A phenylalanine on one of the target's helices, accompanied by leucines and a methionine, gave the binding site its hydrophobic character. The target was a DUF4224 domain-containing protein from Betaproteobacteria, possibly a single domain of it, and the binder was a nanobody of 112 residues. All structures and outcomes were computed rather than measured, with each effect resting on a model's assessment of the predicted interface.

Target: MTPWLSQDEIDDLCDPLTQHAAQLRFIRRLGVTVGEKPNGAPLVMRAHFEETMNPAGKKRPPAKCTPNSAGLRLAYSKG

Starting nanobody: EVQLVESGGGLVQAGGSLRLSCVASGIGANLHVMAWYRQPPGNERDWVATIIGKMLLYADSVKGRFTVSRDNAKNTLYLQMNSLEPEDTATYYCWDHLARIWGQGTLVTVSS

Co-folded model of the target and the binder:
């Protein structure tokens, strides 16, 4: 296991995006620092990725909230 | 706009199972980068699981017991919770990372 994400892991993360440029844009949008290999493929350090995406015990700020309560009742009724 | 609607919470005995659902709707809604969080009573909101594309990540405390999945045809994210323990009691929230939207939450109570 290398200290960076394998290409298979990058492909899974970005699925169904297969083009390197699209993968790079997507990974940057996640807030993850990403480099480029000489062939243009994304280079992501594993420890950085795990810390950035899902830090244990870290609280995330609340996003802007839309009124979800009305939709909740409708989805439940289909149950 | 994206909306998230959670369901499936309730009261369950320790050792039991529940499946939570989170339905995403609205223009641009998709389930590509989604997560489950939970907030135990009187405590901080904790990360539970994340699904990004085909990649699945779990908090250590739930590995082997919880499974996240999605049904793209129904735009629904699931959290299958097995072998529930009283410490799993919390309000569970789904989170759309790209839209930065929380669901309203669904309460899960696990009695001993």
């Amino acid at each position: 296991m290398t200290p960076w994400l394998s290409q298979d892991e990058i492909d899974d993360l970005c699925d169904p995006l297969t083009q390197h440029a699209a993968q790079l844009r997507f990974i940057r949008r996640l807030g993850v620092t990403v480099g480029e290999k000489p062939n243009g493929a994304p280079l992501v350090m594993r420890a950085h990725f795990e810390e950035t995406m899902n830090p244990a015990g870290k609280k995330r700020p609340p996003a802007k909230c839309t009124p979800n309560s009305a939709g909740l009742r409708l989805a439940y009724s289909k149950g | 706009e994206v909306q998230l609607v959670e369901s499936g919470g309730g009261l369950v005995q320790a050792g039991g199972s529940l499946r939570l659902s989170c339905v995403a709707s609205g223009i641009g809604a998709n389930l590509h980068v989604m997560a489950w969080y939970r907030q135990p009573p009187g405590n901080e909101r904790d990360w539970v699981a994340t699904i990004i594309g085909k990649m699945l990540l779990y908090a250590d405390s739930v590995k082997g017991r919880f499974t996240v999945s999605r049904d793209n045809a129904k735009n629904t994210l699931y959290l299958q919770m097995n072998s529930l323990e009283p410490e799993d009691t919390a309000t569970y929230y789904c989170w759309d990372h790209l839209a930065r939207i929380w669901g309203q939450g669904t309460l899960v109570t696990v009695s001993s």

Residues were numbered sequentially along each chain, not by an antibody scheme. Each candidate carried mutations in the nanobody and was compared with the baseline, the best design up to that point.

## Candidate 1: V33A

Val33 in CDR1 rested against the target's Phe26 and Leu30. Shortening it to alanine was predicted to boost binding, and V33A entered the baseline. Ala33 only grazed Leu30, but the nanobody resettled so that its Leu98 reached Phe26 and Leu30 and its Arg100 hydrogen-bonded to the target's Arg29 backbone. The smaller side chain probably made room for this fit.

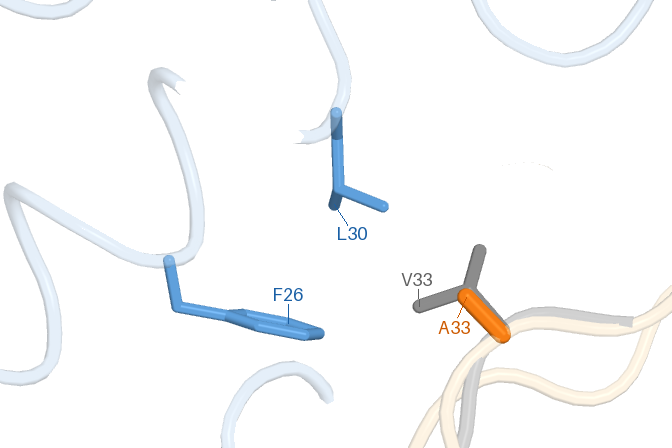
V33A near Phe26 and Leu30, with the old binder overlaid on the new pose, the old side chain gray, the new one orange and target residues blue. Each close-up shows one of several predicted models, with close polar atoms joined by dashes; some don't hold up in repeat predictions, and the text doesn't count them.

## Candidate 2: K54R and L57G

In CDR2, Lys54 made a backbone hydrogen bond with the target's Asp12 and a salt bridge with Asp15, while Leu57 brushed Phe49. The paired mutations were predicted to be tolerated, and the baseline was unchanged. Arg54 formed salt bridges with both aspartates, Gly57 had no lasting contact, and the nanobody moved. A gain and a loss may have cancelled.

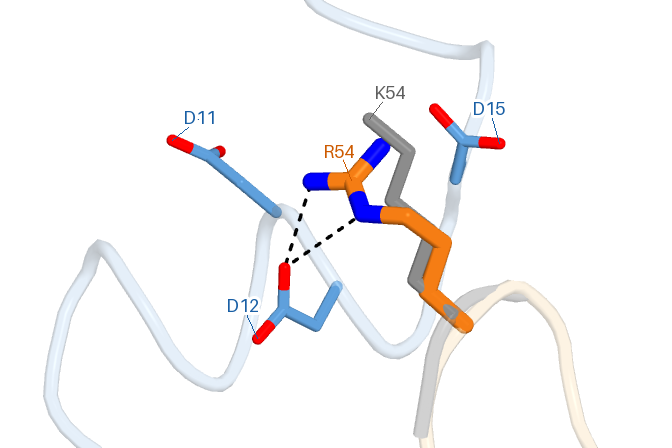
K54R beside the target's Asp11, Asp12 and Asp15.

## Candidate 3: L57P and R100Y

These mutations replaced Leu57, at the edge of the target's Phe49, and CDR3's Arg100, bonded to the Arg29 backbone. The candidate was a poorer predicted binder. Tyr100 kept that bond and met the target's Leu72, but Pro57 made no stable contact and the nanobody's Met55 lost Glu9. Proline may have strained CDR2, although neither mutation was tested alone.

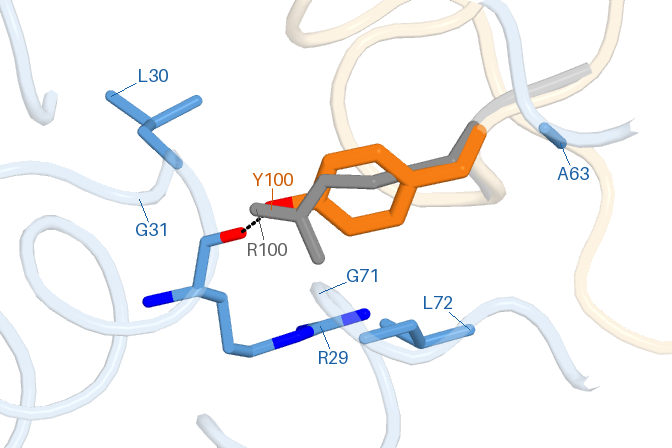
R100Y near the target's Arg29 and Leu72, with the old binder superimposed on the new pose.

## Candidate 4: R100K

This mutation kept the positive charge of Arg100, the partner of the target's Arg29 backbone. Predicted binding was essentially unchanged, and arginine stayed. Lys100 only skimmed Arg29 and Leu30, suggesting that the lost hydrogen bond had contributed little.

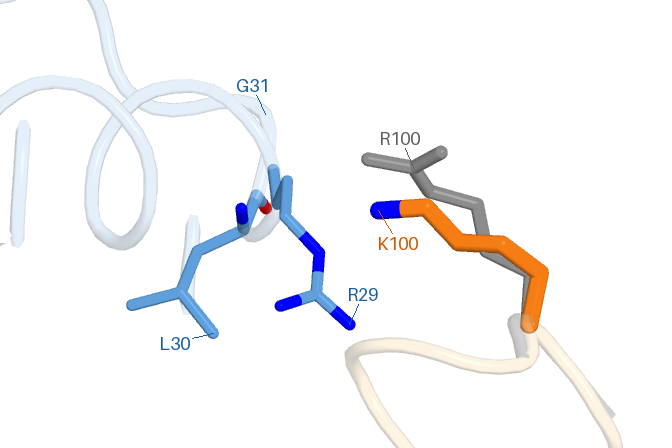
R100K by the target's Arg29, Leu30 and Gly31, with the old binder overlaid on the new pose.

## Candidate 5: H32I

In the baseline, His32 of CDR1 lay loosely against the target's Asp15, Pro16 and Phe26. Isoleucine was predicted to be advantageous and was carried forward. The nanobody repositioned with Ile32 against Phe26, whose ring probably suited a nonpolar neighbor better than a polar imidazole.

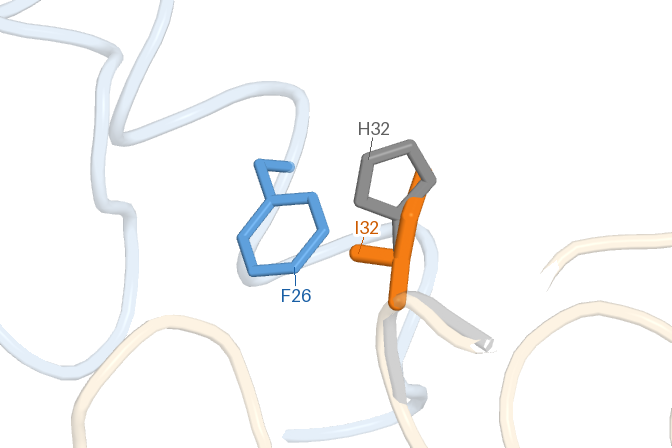
H32I beside the target's Phe26, with the old binder superimposed on the new pose.

## Candidate 6: M55I

Met55 in CDR2 stretched across the target's Glu9, Asp12, Leu13 and Phe49. Exchanging it for isoleucine was predicted to diminish binding. Ile55 retained only Asp12 and Leu13, apparently because the shorter, branched side chain could not reach Phe49.

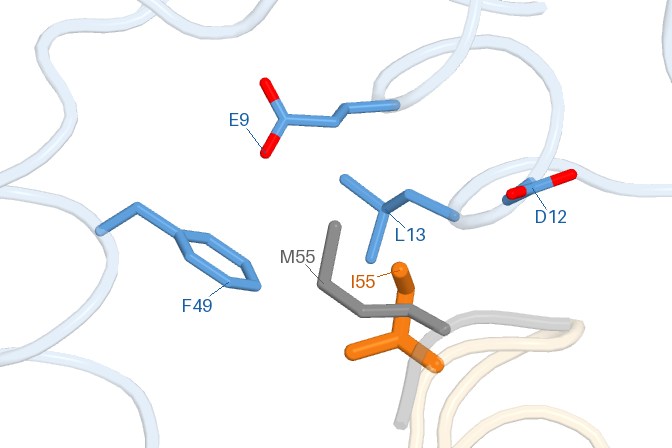
M55I among the target's Glu9, Asp12, Leu13 and Phe49.

## Candidate 7: M55N

The same methionine, with its nonpolar contacts to the target's Leu13 and Phe49, became asparagine. This candidate was predicted to bind far worse, and no reliable complex emerged. A short polar amide was presumably a poor cover for those hydrophobic residues.

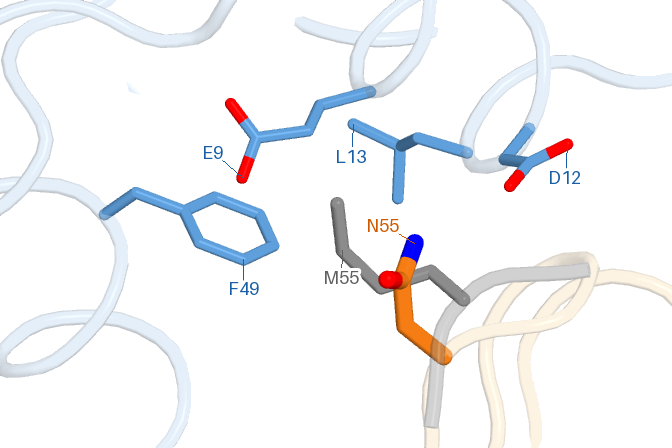
M55N with the target's Glu9, Asp12, Leu13 and Phe49.

## Candidate 8: I52L and L98K

Ile52 in CDR2 contacted the target's Leu13, Phe26 and Leu30, and Leu98 in CDR3 contacted Phe26, Arg29 and Leu30. Replacing both was predicted to be severely damaging, leaving the nanobody's placement uncertain. Lysine would have brought a positive charge to a nonpolar patch beside Arg29, but the altered branching at position 52 could also have mattered.

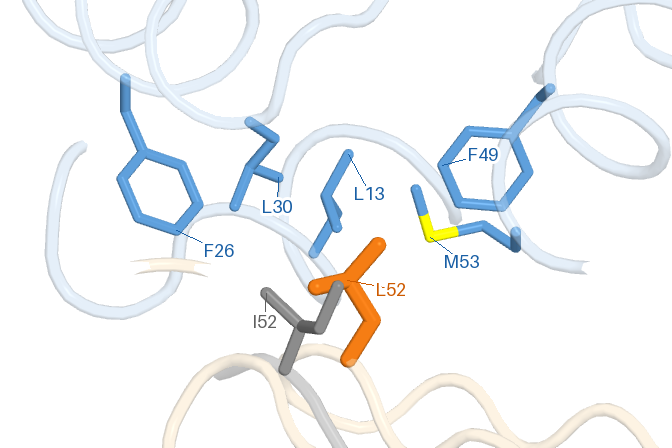
I52L near the target's Leu13, Phe26 and Leu30.

## Candidate 9: L98S

Here Leu98 alone was changed, replacing its bulk against the target's Phe26, Arg29 and Leu30 with a small hydroxyl side chain. The result was a much poorer predicted binder with no dependable binding geometry. Serine probably left too much of this hydrophobic surface uncovered.

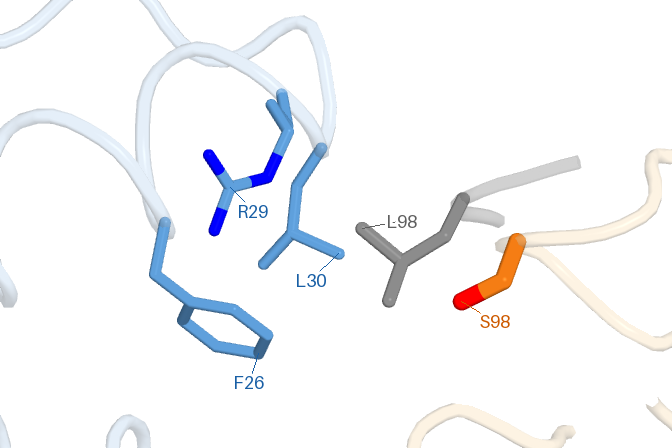
L98S with the target's Phe26, Arg29 and Leu30.

## Candidate 10: I52Y and H97Y

Tyrosines replaced Ile52, in the target's Leu13, Phe26 and Leu30 cluster, and CDR3's His97, which leaned on Met53. The pair was predicted to diminish binding sharply. The model could not place the nanobody with confidence, and either ring might have been responsible.

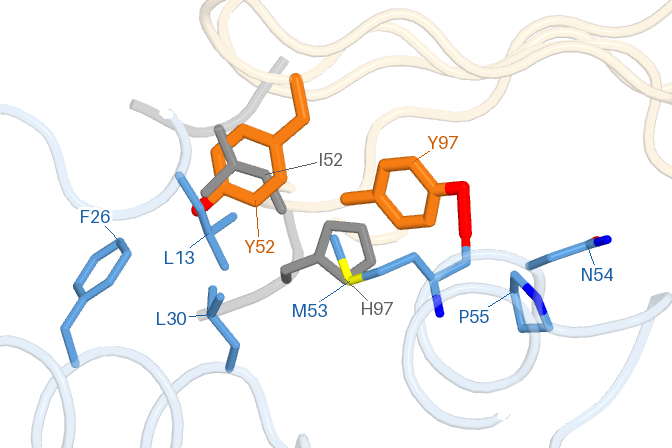
I52Y and H97Y near the target's Leu13, Phe26, Leu30 and Met53.

## Candidate 11: I52Y

The tyrosine at position 52 was next tested alone, where isoleucine had met the target's Leu13, Phe26 and Leu30. The candidate was predicted to bind far worse and again lacked a trustworthy pose. I52Y was thus sufficient for a large loss, probably because its rigid ring did not fit the cluster.

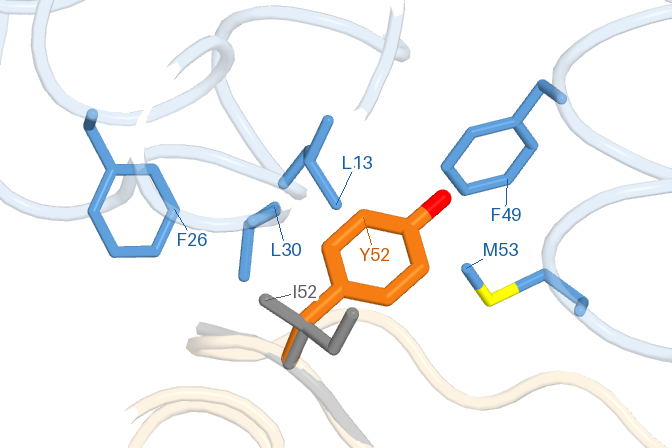
I52Y by the target's Leu13, Phe26 and Leu30, with the variant overlaid on the earlier design's pose.

## Candidate 12: I52W

Tryptophan offered the same target residues a larger, less polar ring in place of Ile52. It was predicted to be highly damaging, and the complex could not be modelled reliably. This pointed to size and shape, more than tyrosine's hydroxyl, as the likely obstacle.

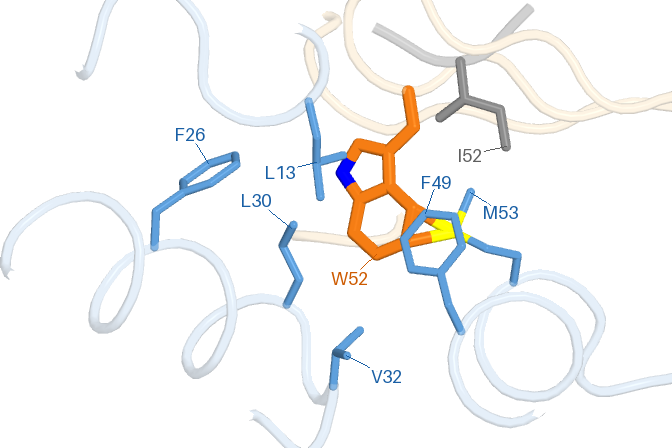
I52W among the target's Leu13, Phe26, Leu30 and Phe49.

## Candidate 13: L98M

Leu98, lying against the target's Phe26, Arg29 and Leu30, became the unbranched but still nonpolar methionine. The mutation was predicted to diminish binding, though less than serine had. Met98 lost Leu30, and the displaced nanobody lost the bond from its Arg100 to Arg29. Leucine's branched shape appeared to matter alongside its hydrophobicity.

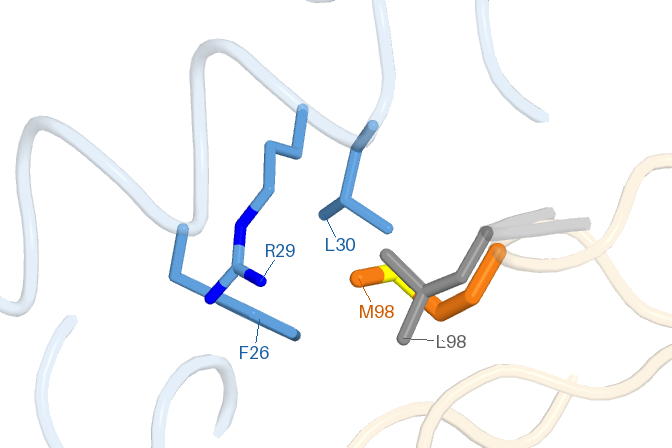
L98M beside the target's Phe26, Arg29 and Leu30.

## Candidate 14: I52M and H97Y

Methionine replaced Ile52 at the target's hydrophobic cluster, and tyrosine replaced His97 beside Met53. This was a poorer predicted binder. Met52 kept the isoleucine's contacts and added Met53, and Tyr97 hydrogen-bonded to the Met53 backbone, while the nanobody's Leu57 lost Phe49. These mostly added contacts did not readily explain the decline.

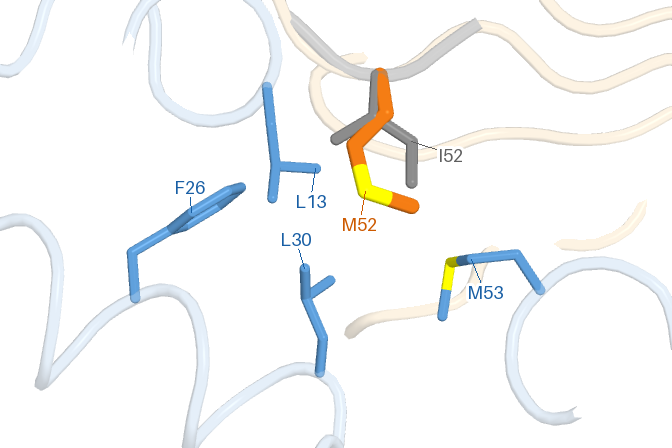
I52M with the target's Leu13, Phe26, Leu30 and Met53.

## Candidate 15: R100L

Leucine removed both the charge of Arg100 and its ability to bond with the target's Arg29 backbone. The mutation was predicted to be tolerated, without displacing the baseline. Leu100 had no persistent target contact, which reinforced the inference that this position was peripheral.

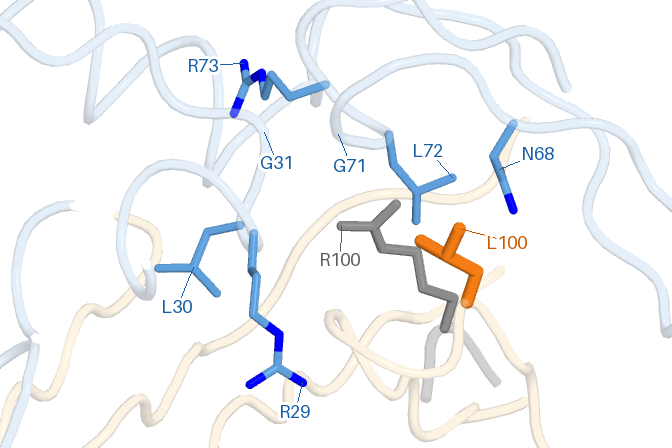
R100L near the target's Arg29, Leu30 and Leu72.

## Candidate 16: W95P and I101V

Neither Trp95 nor Ile101, both in CDR3, was in steady contact with the target. With both replaced, the candidate was predicted to bind worse. The new residues also stayed off the target, but the nanobody shifted and, despite gains elsewhere, its Leu98 lost Phe26 and Arg29. One or both original residues may have supported the loop's shape.

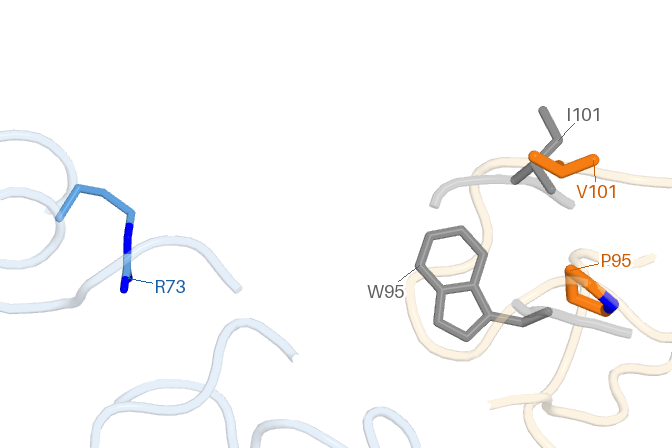
W95P and I101V, with the target's Arg73.

## Candidate 17: L57S

Leu57 in CDR2, which in this baseline lay against the target's Phe49, became serine. The mutation was predicted to boost binding and was retained. Ser57 hydrogen-bonded to the target's Asn54, the nanobody's Thr50 gained bonds to Asn54 and the Met53 backbone, and its Trp47 met Pro55. The small hydroxyl probably helped organize a polar network that glycine or proline could not have joined in the same way.

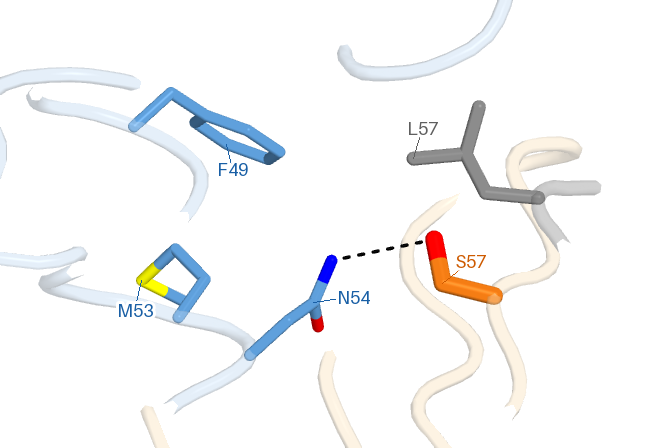
L57S near the target's Phe49, Met53 and Asn54.

## Candidate 18: K54R and M55Y

Lys54 lay against the target's Asp12 and formed a salt bridge with Asp15, while Met55 touched Glu9, Leu13 and Phe49. The double mutant was a better predicted binder and became the baseline. Arg54 formed salt bridges with both aspartates. Tyr55 gave up Glu9 but kept Leu13 and Phe49 and hydrogen-bonded to the target's Asn54. Both mutations plausibly helped, but their shares could not be separated.

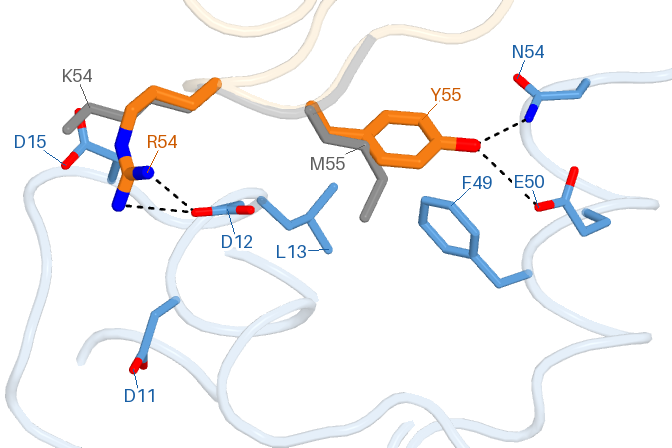
M55Y and K54R with the target's Asp12, Leu13, Asp15, Phe49 and Asn54.

## Candidate 19: R54H

Arg54, paired with the target's Asp12 and Asp15, was changed to histidine. This was predicted to be damaging, so arginine remained. His54 preserved the backbone bond to Asp12 and hydrogen-bonded to Asp15, but the salt bridges disappeared. A largely neutral ring was probably a weaker partner for this acidic pair.

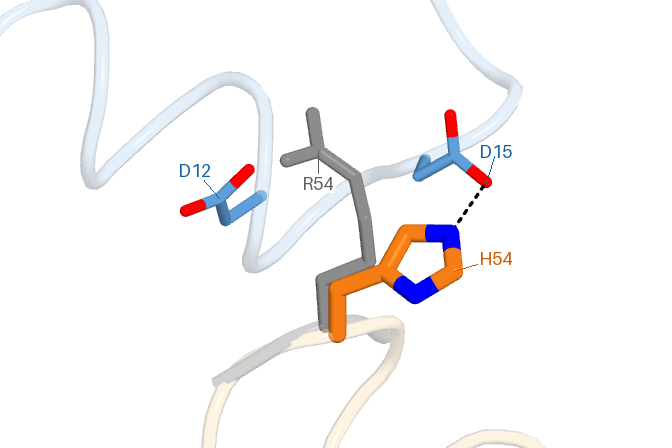
R54H beside the target's Asp12 and Asp15, with the old binder overlaid on the new pose.

## The resulting design and the target's preferences

Candidate 18 was the best design, carrying H32I, V33A, K54R, M55Y and L57S. It was predicted to bind far better than the starting nanobody, with a confidently modelled interface.

Final nanobody: EVQLVESGGGLVQAGGSLRLSCVASGIGANLIAMAWYRQPPGNERDWVATIIGRYLSYADSVKGRFTVSRDNAKNTLYLQMNSLEPEDTATYYCWDHLARIWGQGTLVTVSS

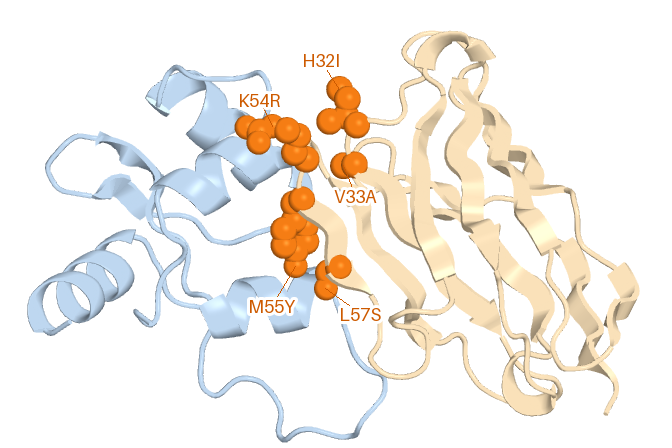
The final complex, with the target pale blue, the nanobody pale orange and side chains that differ from the start as orange spheres.

The predictions favored branched aliphatic side chains against the target's Leu13, Phe26 and Leu30, supplied by the nanobody's Ile32, Ile52 and Leu98, with a small alanine at position 33. Around this core, they favored a positive charge at nanobody position 54 for the target's Asp12 and Asp15, and a long or aromatic side chain at 55 that reached Phe49. Serine at 57 joined the nanobody's Thr50 and Tyr55 in hydrogen bonding to the target's Asn54, while position 100 accepted lysine or leucine.

The predictions disfavored large rings at nanobody position 52, serine or methionine at 98, shorter side chains at 55 and histidine at 54. They also argued for caution with Trp95 and Ile101, whose joint replacement disturbed the modelled interface from outside it.